User: What is the starting design, and how does it sit on its target?

Advisor: It is a nanobody modelled against the head-to-tail stopper from Pseudonocardiaceae. The structures and outcomes here are computed predictions, plausible but unconfirmed by measurement.

Target: MIPEGLAGQVLTVSRPAGTNRYGDPLPPTEHEIPGCVLAPGGSTEDTDSADQVTARMTVYTGPEADVLATDRIVLPDGTHWAVTGGPQRYLSPFVPGSGVCVINLERVTG

Starting nanobody: QVQLQESGGGLVQPGGSLRLSCAASGTGPISPFMGWYRQAPGKERELVASIFPEDYTTYAESVEGRFTISRDNVKNTLYLQMNSLKPEDTAMYYCRDRLYGSWGQGTQVTVSS

Predicted structure:
Amino acid sequence: MIPEGLAGQVLTVSRPAGTNRYGDPLPPTEHEIPGCVLAPGGSTEDTDSADQVTARMTVYTGPEADVLATDRIVLPDGTHWAVTGGPQRYLSPFVPGSGVCVINLERVTG
Amino acid sequence: QVQLQESGGGLVQPGGSLRLSCAASGTGPISPFMGWYRQAPGKERELVASIFPEDYTTYAESVEGRFTISRDNVKNTLYLQMNSLKPEDTAMYYCRDRLYGSWGQGTQVTVSS
């Protein structure tokens, strides 16, 4: 398999770890996913009001990327983005291991 | 199996233009996740341009502003418009369907005075 070198970036997944038995938050765990392409704007259905700006991003990566709907994705600028709608995985019916994972991200600023 | 066939390569002078085409044969349409790659002699194959859903496109720095990837879903064809060609663009050019994992056979582009 030829790597998707040029536009592919390594992104960090921040995964909530829950709480201890006293209700204190545990620190999130982190891991990396390779070969990610960032596409601004992904879906453009209905934009939030001017007092609250919702930024949207779509990530395209390999089909086996370890991402859950509850994860946050850390972009290269250090900002944390929420996964919306869960990862969508499209697998090749012809070449095993081939496919795409689509990860929709959202961040509210303002 | 999806088979991809590139065409449109050839010999061109520096500053010239070529338009590459990639047609799918066999089953089904090309996927929304397509790319053009190139391989010069003695070098590794590199991604040149990619196209994603809603026609989002990305380019290698070395070709940005000179190359344009596009597709025609009616003709089931991917294109690479190459303008302002330079000798360093000389390579075998391949299209790839990145969802299905398919490669074309390649078409040679040679930019020479």
């Amino acid at each position: 398999m030829i790597p998707e070198g040029l536009a592919g970036q390594v992104l960090t997944v921040s995964r909530p770890a829950g709480t201890n038995r006293y209700g204190d938050p545990l620190p999130p765990t982190e891991h990396e996913i390779p070969g990610c392409v960032l596409a601004p704007g992904g879906s453009t259905e209905d934009t939030d009001s001017a007092d609250q700006v919702t930024a949207r991003m779509t990530v395209y990566t390999g089909p086996e990327a370890d991402v859950l709907a509850t994860d946050r994705i850390v972009l290269p600028d250090g900002t944390h983005w929420a996964v919306t709608g869960g990862p969508q995985r499209y697998l090749s019916p012809f070449v095993p291991g081939s496919g795409v994972c689509v990860i929709n991200l959202e961040r509210v600023t303002g | 199996q999806v088979q991809l066939q590139e065409s449109g390569g050839g010999l061109v002078q520096p500053g010239g233009s070529l338009r590459l085409s990639c047609a799918a044969s066999g089953t089904g349409p090309i996927s929304p996740f397509m790319g053009w790659y190139r391989q010069a002699p003695g070098k590794e194959r590199e991604l040149v341009a990619s196209i994603f859903p809603e026609d989002y496109t990305t380019y290698a720095e070395s070709v940005e502003g000179r190359f344009t990837i596009s597709r025609d879903n009616v003709k089931n064809t991917l294109y690479l418009q190459m303008n302002s060609l330079k000798p360093e663009d000389t390579a075998m050019y391949y299209c790839r369907d990145r969802l299905y994992g398919s490669w074309g056979q390649g078409t040679q582009v040679t930019v020479s005075s």

Numbering runs sequentially along each chain. The binder's CDR1 and CDR2 cover a strand surface around target V37, Y60 and V100. CDR3 makes backbone hydrogen bonds to the target loop carrying S92, S98 and G99, while framework residues rest against target I2 and L6.

User: What does changing Y to F at position 56 do?

Advisor: It ranks higher and becomes the working design. This CDR2 residue gives up its hydrogen bond to target L38's backbone but packs against L38, A39 and P40. The largely nonpolar patch seems to suit a plain ring.

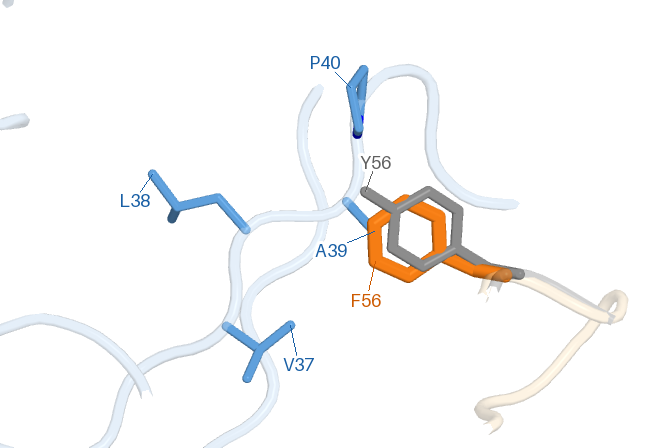
Y to F at position 56 near target L38, A39 and P40, with the old side chain gray, the new orange and the target blue. Dashes in these pictures mark polar contacts in a single prediction; the discussion ignores those that don't recur across predictions.

User: And G to V at 101, in CDR3?

Advisor: That ranks lower. Valine reaches target V95, but the backbone bonds from binder 101 and L99 to target S98 disappear, as does binder Y100's to target S92. The loop may need glycine's flexibility.

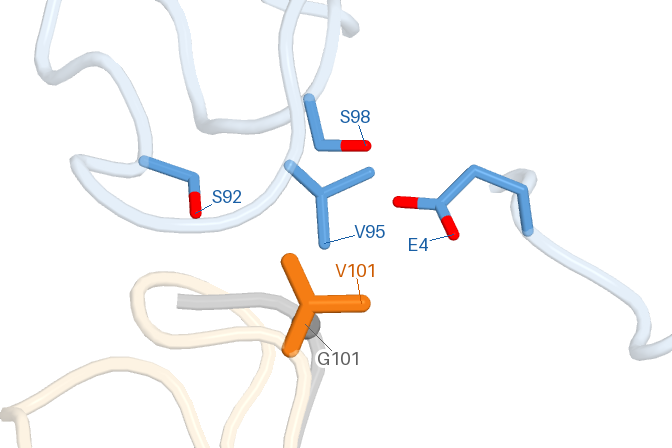
G to V at 101, with target S92, V95 and S98.

User: What about F to Y at 52, in CDR2?

Advisor: The ranking holds about level, so F52 stays. Either ring lies against target V37 and Y60, and the hydroxyl finds no partner.

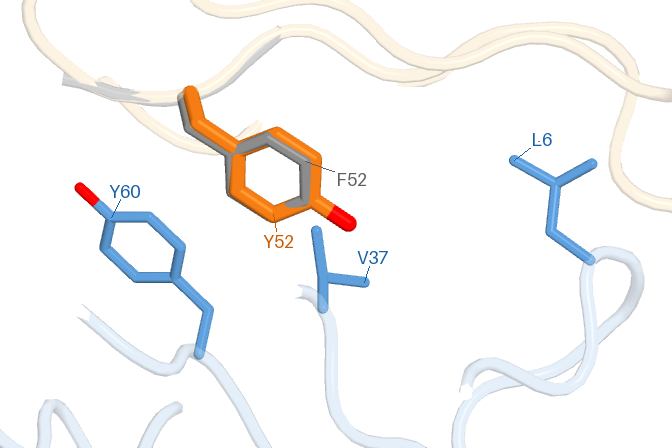
F to Y at 52, with target V37 and Y60.

User: And F to Y at 33, in CDR1?

Advisor: This ranks higher and is carried forward. The ring keeps target Y60 and V100, loses V102 and forms no new hydrogen bond, so the contacts don't explain the gain.

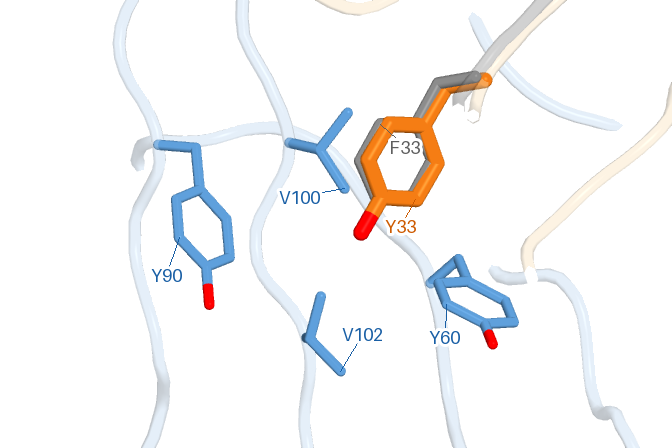
F to Y at 33, with target Y60, V100 and V102.

User: With Y33 in place, how does G to V at 101 fare?

Advisor: It ranks far lower. Valine again trades the backbone bond to target S98 for contact with V95. Binder L99 switches its bond from target S98 to S92 and leaves G99, suggesting that the branched side chain disturbs the loop.

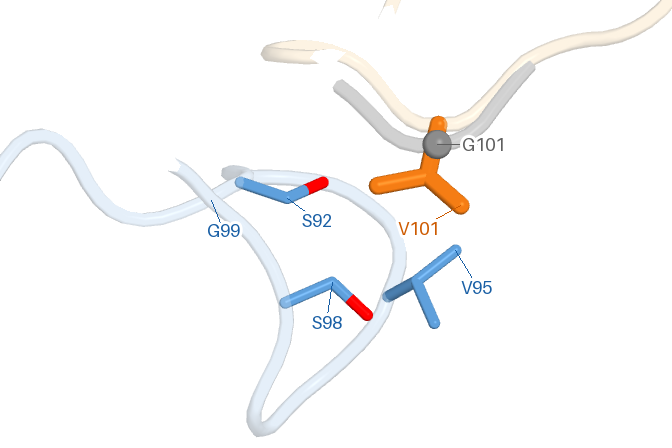
G to V at 101, with target S92, V95, S98 and G99.

User: What if one step combines P to L at 32, E to D at 54 and R to Y at 98?

Advisor: Together they rank far lower. Positions 32 and 54 have no stable target contact before or after. In CDR3, position 98 exchanges a salt bridge with target E4 for packing on M1. The pose moves and binder L99 loses its bond to target S98, but no single change can be blamed.

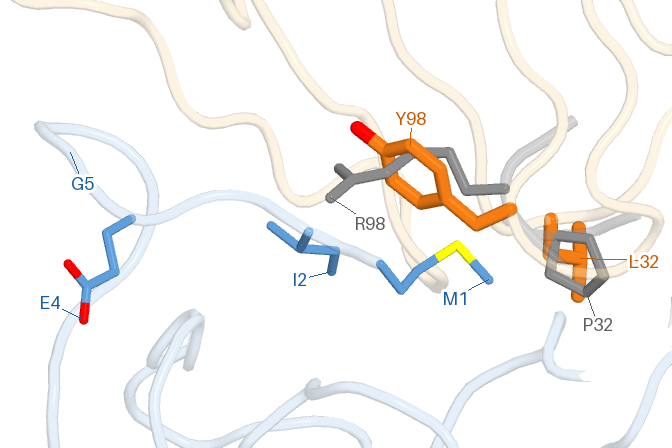
R to Y at 98 and P to L at 32, with target M1, I2 and E4.

User: And R to Q at 98 alone?

Advisor: This also ranks far lower. Neutral glutamine loses the salt bridge to target E4. Its backbone bonds to target S98, while binder L99's no longer does. In this pose, the charge pair appears to be an anchor.

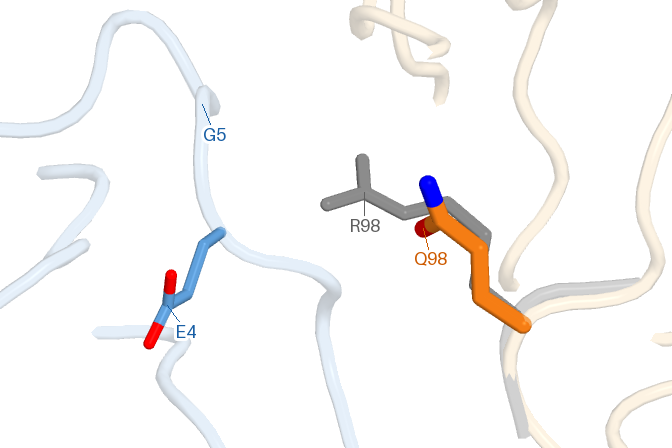
R to Q at 98, with target E4 and G5.

User: How about G to T at 28, E to D at 54 and G to V at 101?

Advisor: The combination ranks far lower, with no reliable pose to inspect. Of the original residues, only G101 had a steady contact. Valine there is a suspect, given its earlier results, though this step doesn't isolate it.

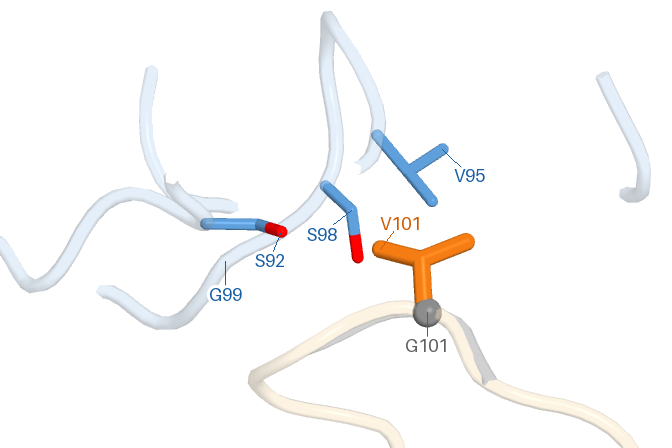
G to V at 101, laid onto the working design's pose, with target S92, V95 and S98.

User: And E to D at 54, T to V at 58 and R to Y at 98?

Advisor: These rank higher, and all three enter the working design. In CDR2, D54 now hydrogen bonds to target Y60, and V58 packs against target L6, which threonine only grazed. Y98 leaves target E4 for P3. The binder settles differently, with its Y33 moving off target Y60 to meet P3 and G99 and bond to M1's backbone. This step alone can't divide the credit.

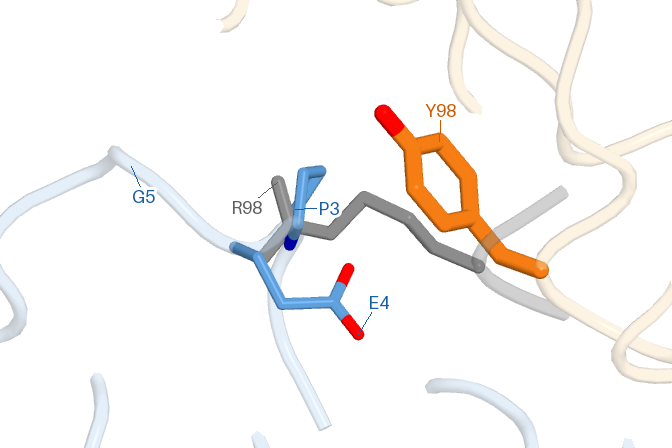
R to Y at 98, with target P3, E4 and G5.

User: What does Y to I at 33 do?

Advisor: It ranks far lower. Isoleucine keeps target P3 and V100 but loses G99 and cannot hydrogen bond to M1. Binder D54 also loses its bond to target Y60. Tyrosine's reach and hydroxyl probably help hold this pose.

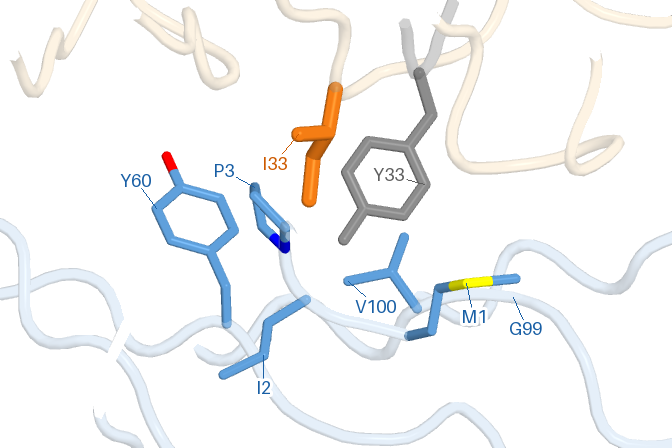
Y to I at 33, with target M1, P3, G99 and V100.

User: And P to L at 32 by itself?

Advisor: The ranking is essentially unchanged, and P32 stays. Either CDR1 residue only brushes target Y90. Yet this variant differs from the earlier, much lower-ranked combination containing L32 only by having V58, which suggests that valine's nonpolar contact with target L6 matters alongside D54 and Y98.

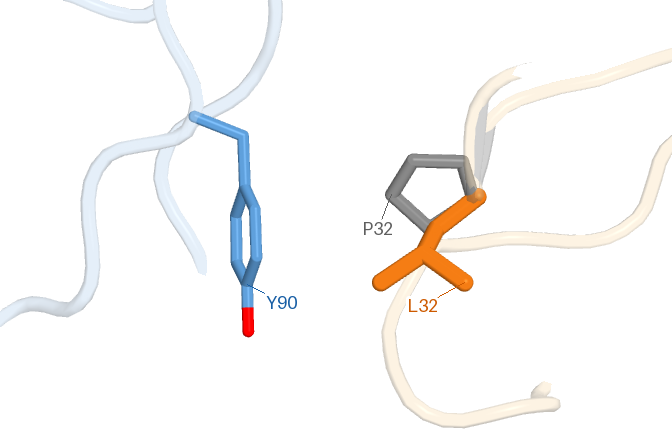
P to L at 32, with target Y90.

User: What about P to M at 53, D to K at 54 and F to K at 56?

Advisor: The trio ranks far lower, and the model cannot place it confidently. The original CDR2 residues covered target A39, Y60, Y90 and V100. Lysines may suit that uncharged surface poorly, but losing proline's rigidity could also contribute.

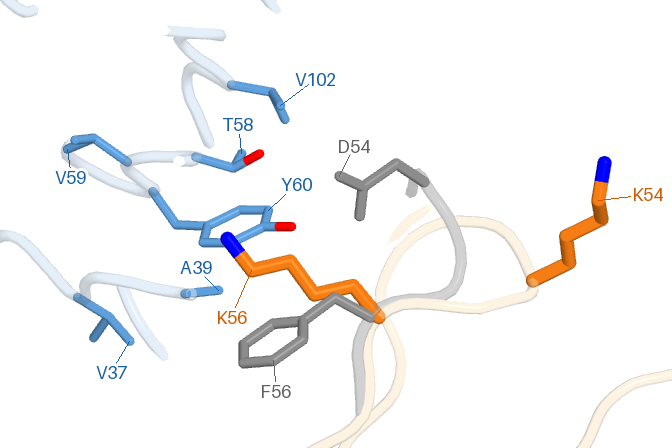
F to K at 56 and D to K at 54, laid onto the working design's pose, with target A39 and Y60.

User: And D to V at 54?

Advisor: Valine ranks lower. It loses the hydrogen bond to target Y60 and scarcely reaches that ring, although binder P53 picks up both packing and a backbone bond there. A polar side chain may fit better.

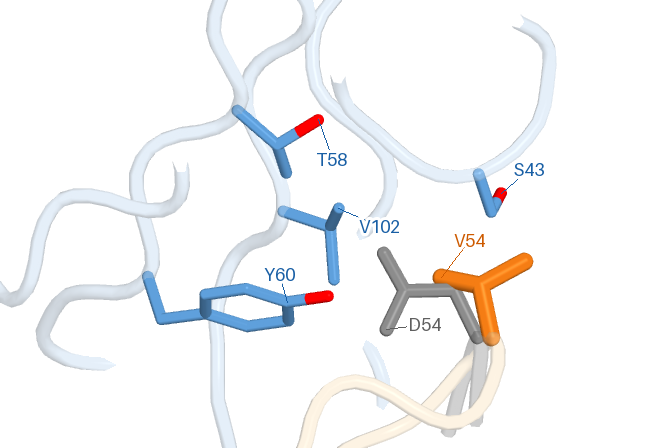
D to V at 54, with target T58, Y60 and V102.

User: How does Y to W at 33 fare?

Advisor: It ranks far lower. Tryptophan keeps target P3, G99 and V100 and adds I2, but the bond to M1 goes, and binder S50 loses target P3. Extra bulk apparently cannot replace tyrosine's fit and hydroxyl.

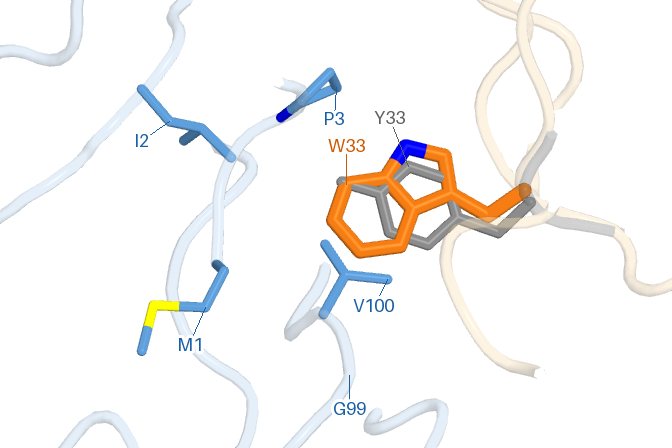
Y to W at 33, with target M1, I2, P3 and V100.

User: And Y to T at 33, F to I at 56 and Y to R at 98?

Advisor: That set ranks far lower and yields no dependable pose. It removes aromatic rings that lay against target P3, V100, A39 and Y60, and their separate effects can't be told apart here.

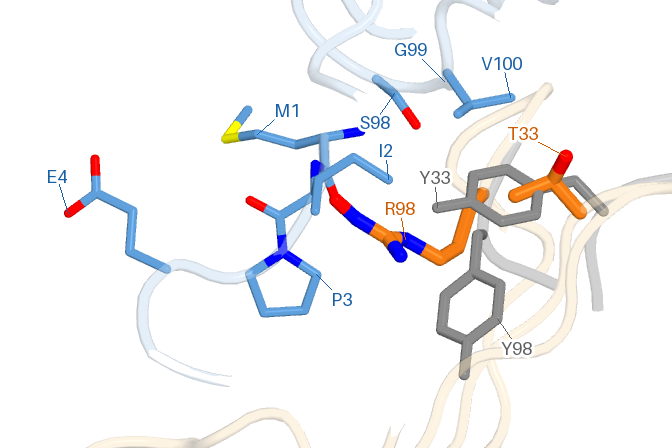
Y to T at 33 and Y to R at 98, with target M1, P3, E4 and V100.

User: What about D to Q at 54?

Advisor: It ranks about the same, so D54 remains. Glutamine only skims target Y60 and its neighbors, while binder P53 bonds to Y60, as it did with valine. Aspartate's hydrogen bond thus looks dispensable, and polarity may be what separates both residues from valine.

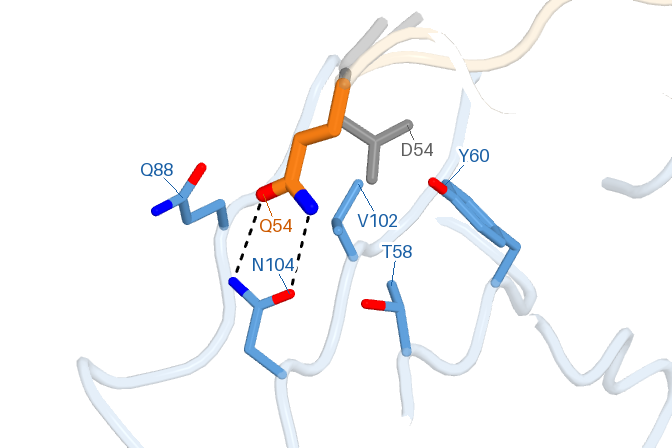
D to Q at 54, with target T58, Y60, Q88 and N104.

User: And L to T at 99, in CDR3?

Advisor: The design ranks lower. Threonine retains the backbone bond and packing with target S92 but loses Y90 and L91. Leucine's longer nonpolar side chain is probably needed to reach them.

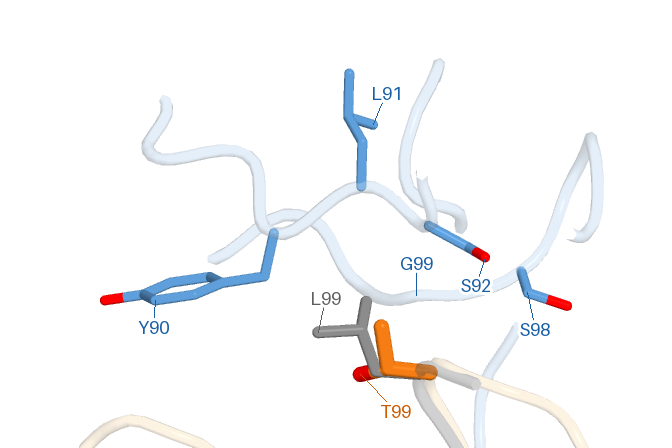
L to T at 99, with target Y90, L91 and S92.

User: What does F to R at 56 do?

Advisor: It ranks far lower, leaving no trustworthy pose. Phenylalanine lay against target A39 and Y60, a patch that likely offers little to a flexible, charged side chain.

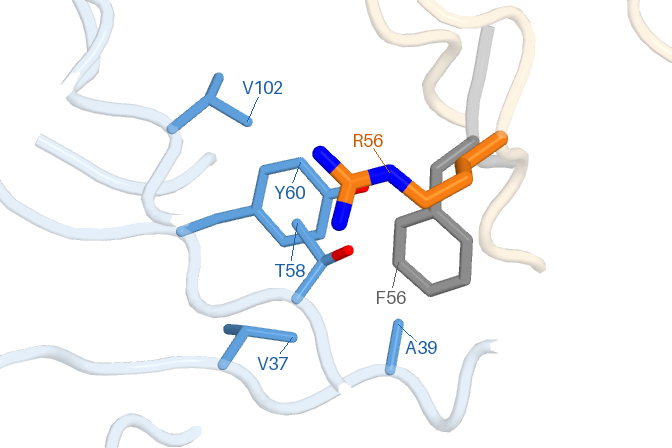
F to R at 56, laid onto the working design's pose, with target V37, A39 and Y60.

User: And Y to R at 98 alone?

Advisor: Arginine ranks far lower here. It keeps target P3 and bonds to E4's backbone, without restoring the salt bridge. Meanwhile, binder framework residue Y37 loses its bond and packing with target E4, and binder S50 leaves target P3. The preferred residue at 98 seems to depend on the surrounding pose.

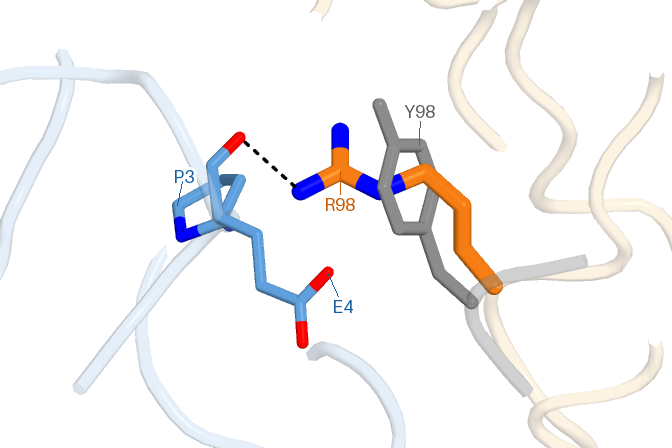
Y to R at 98, with target P3 and E4.

User: Which design comes out best overall?

Advisor: The working design with Y33, D54, F56, V58 and Y98, which ranks far higher than the start and has a confidently predicted interface.

Final nanobody: QVQLQESGGGLVQPGGSLRLSCAASGTGPISPYMGWYRQAPGKERELVASIFPDDFTVYAESVEGRFTISRDNVKNTLYLQMNSLKPEDTAMYYCRDYLYGSWGQGTQVTVSS

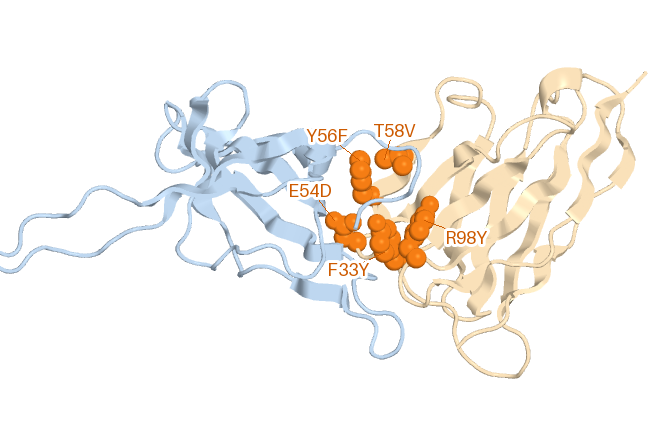
The final complex, with the target pale blue, the binder pale orange and side chains that differ from the start as orange spheres.

User: So what does this target want from a binder?

Advisor: The predictions favor a grip on both its N-terminal segment and the surface around Y60. At the N-terminus, that means tyrosine at binder 33 to bond with target M1 and cover P3, tyrosine at 98 against P3, and nonpolar V58 against L6. Binder Y37 adds a bond to target E4's backbone.

Around target Y60, they favor phenylalanine at binder 56, either F or Y at 52, and a polar residue such as D or Q at 54. Along the target's 90s loop, they favor leucine at binder 99 and glycine at 101.

They disfavor isoleucine or tryptophan at binder 33, valine at 54 or 101, arginine at 56 and threonine at 99. Arginine at 98 suits the earlier pose, where it pairs with target E4, but is best avoided in the final one.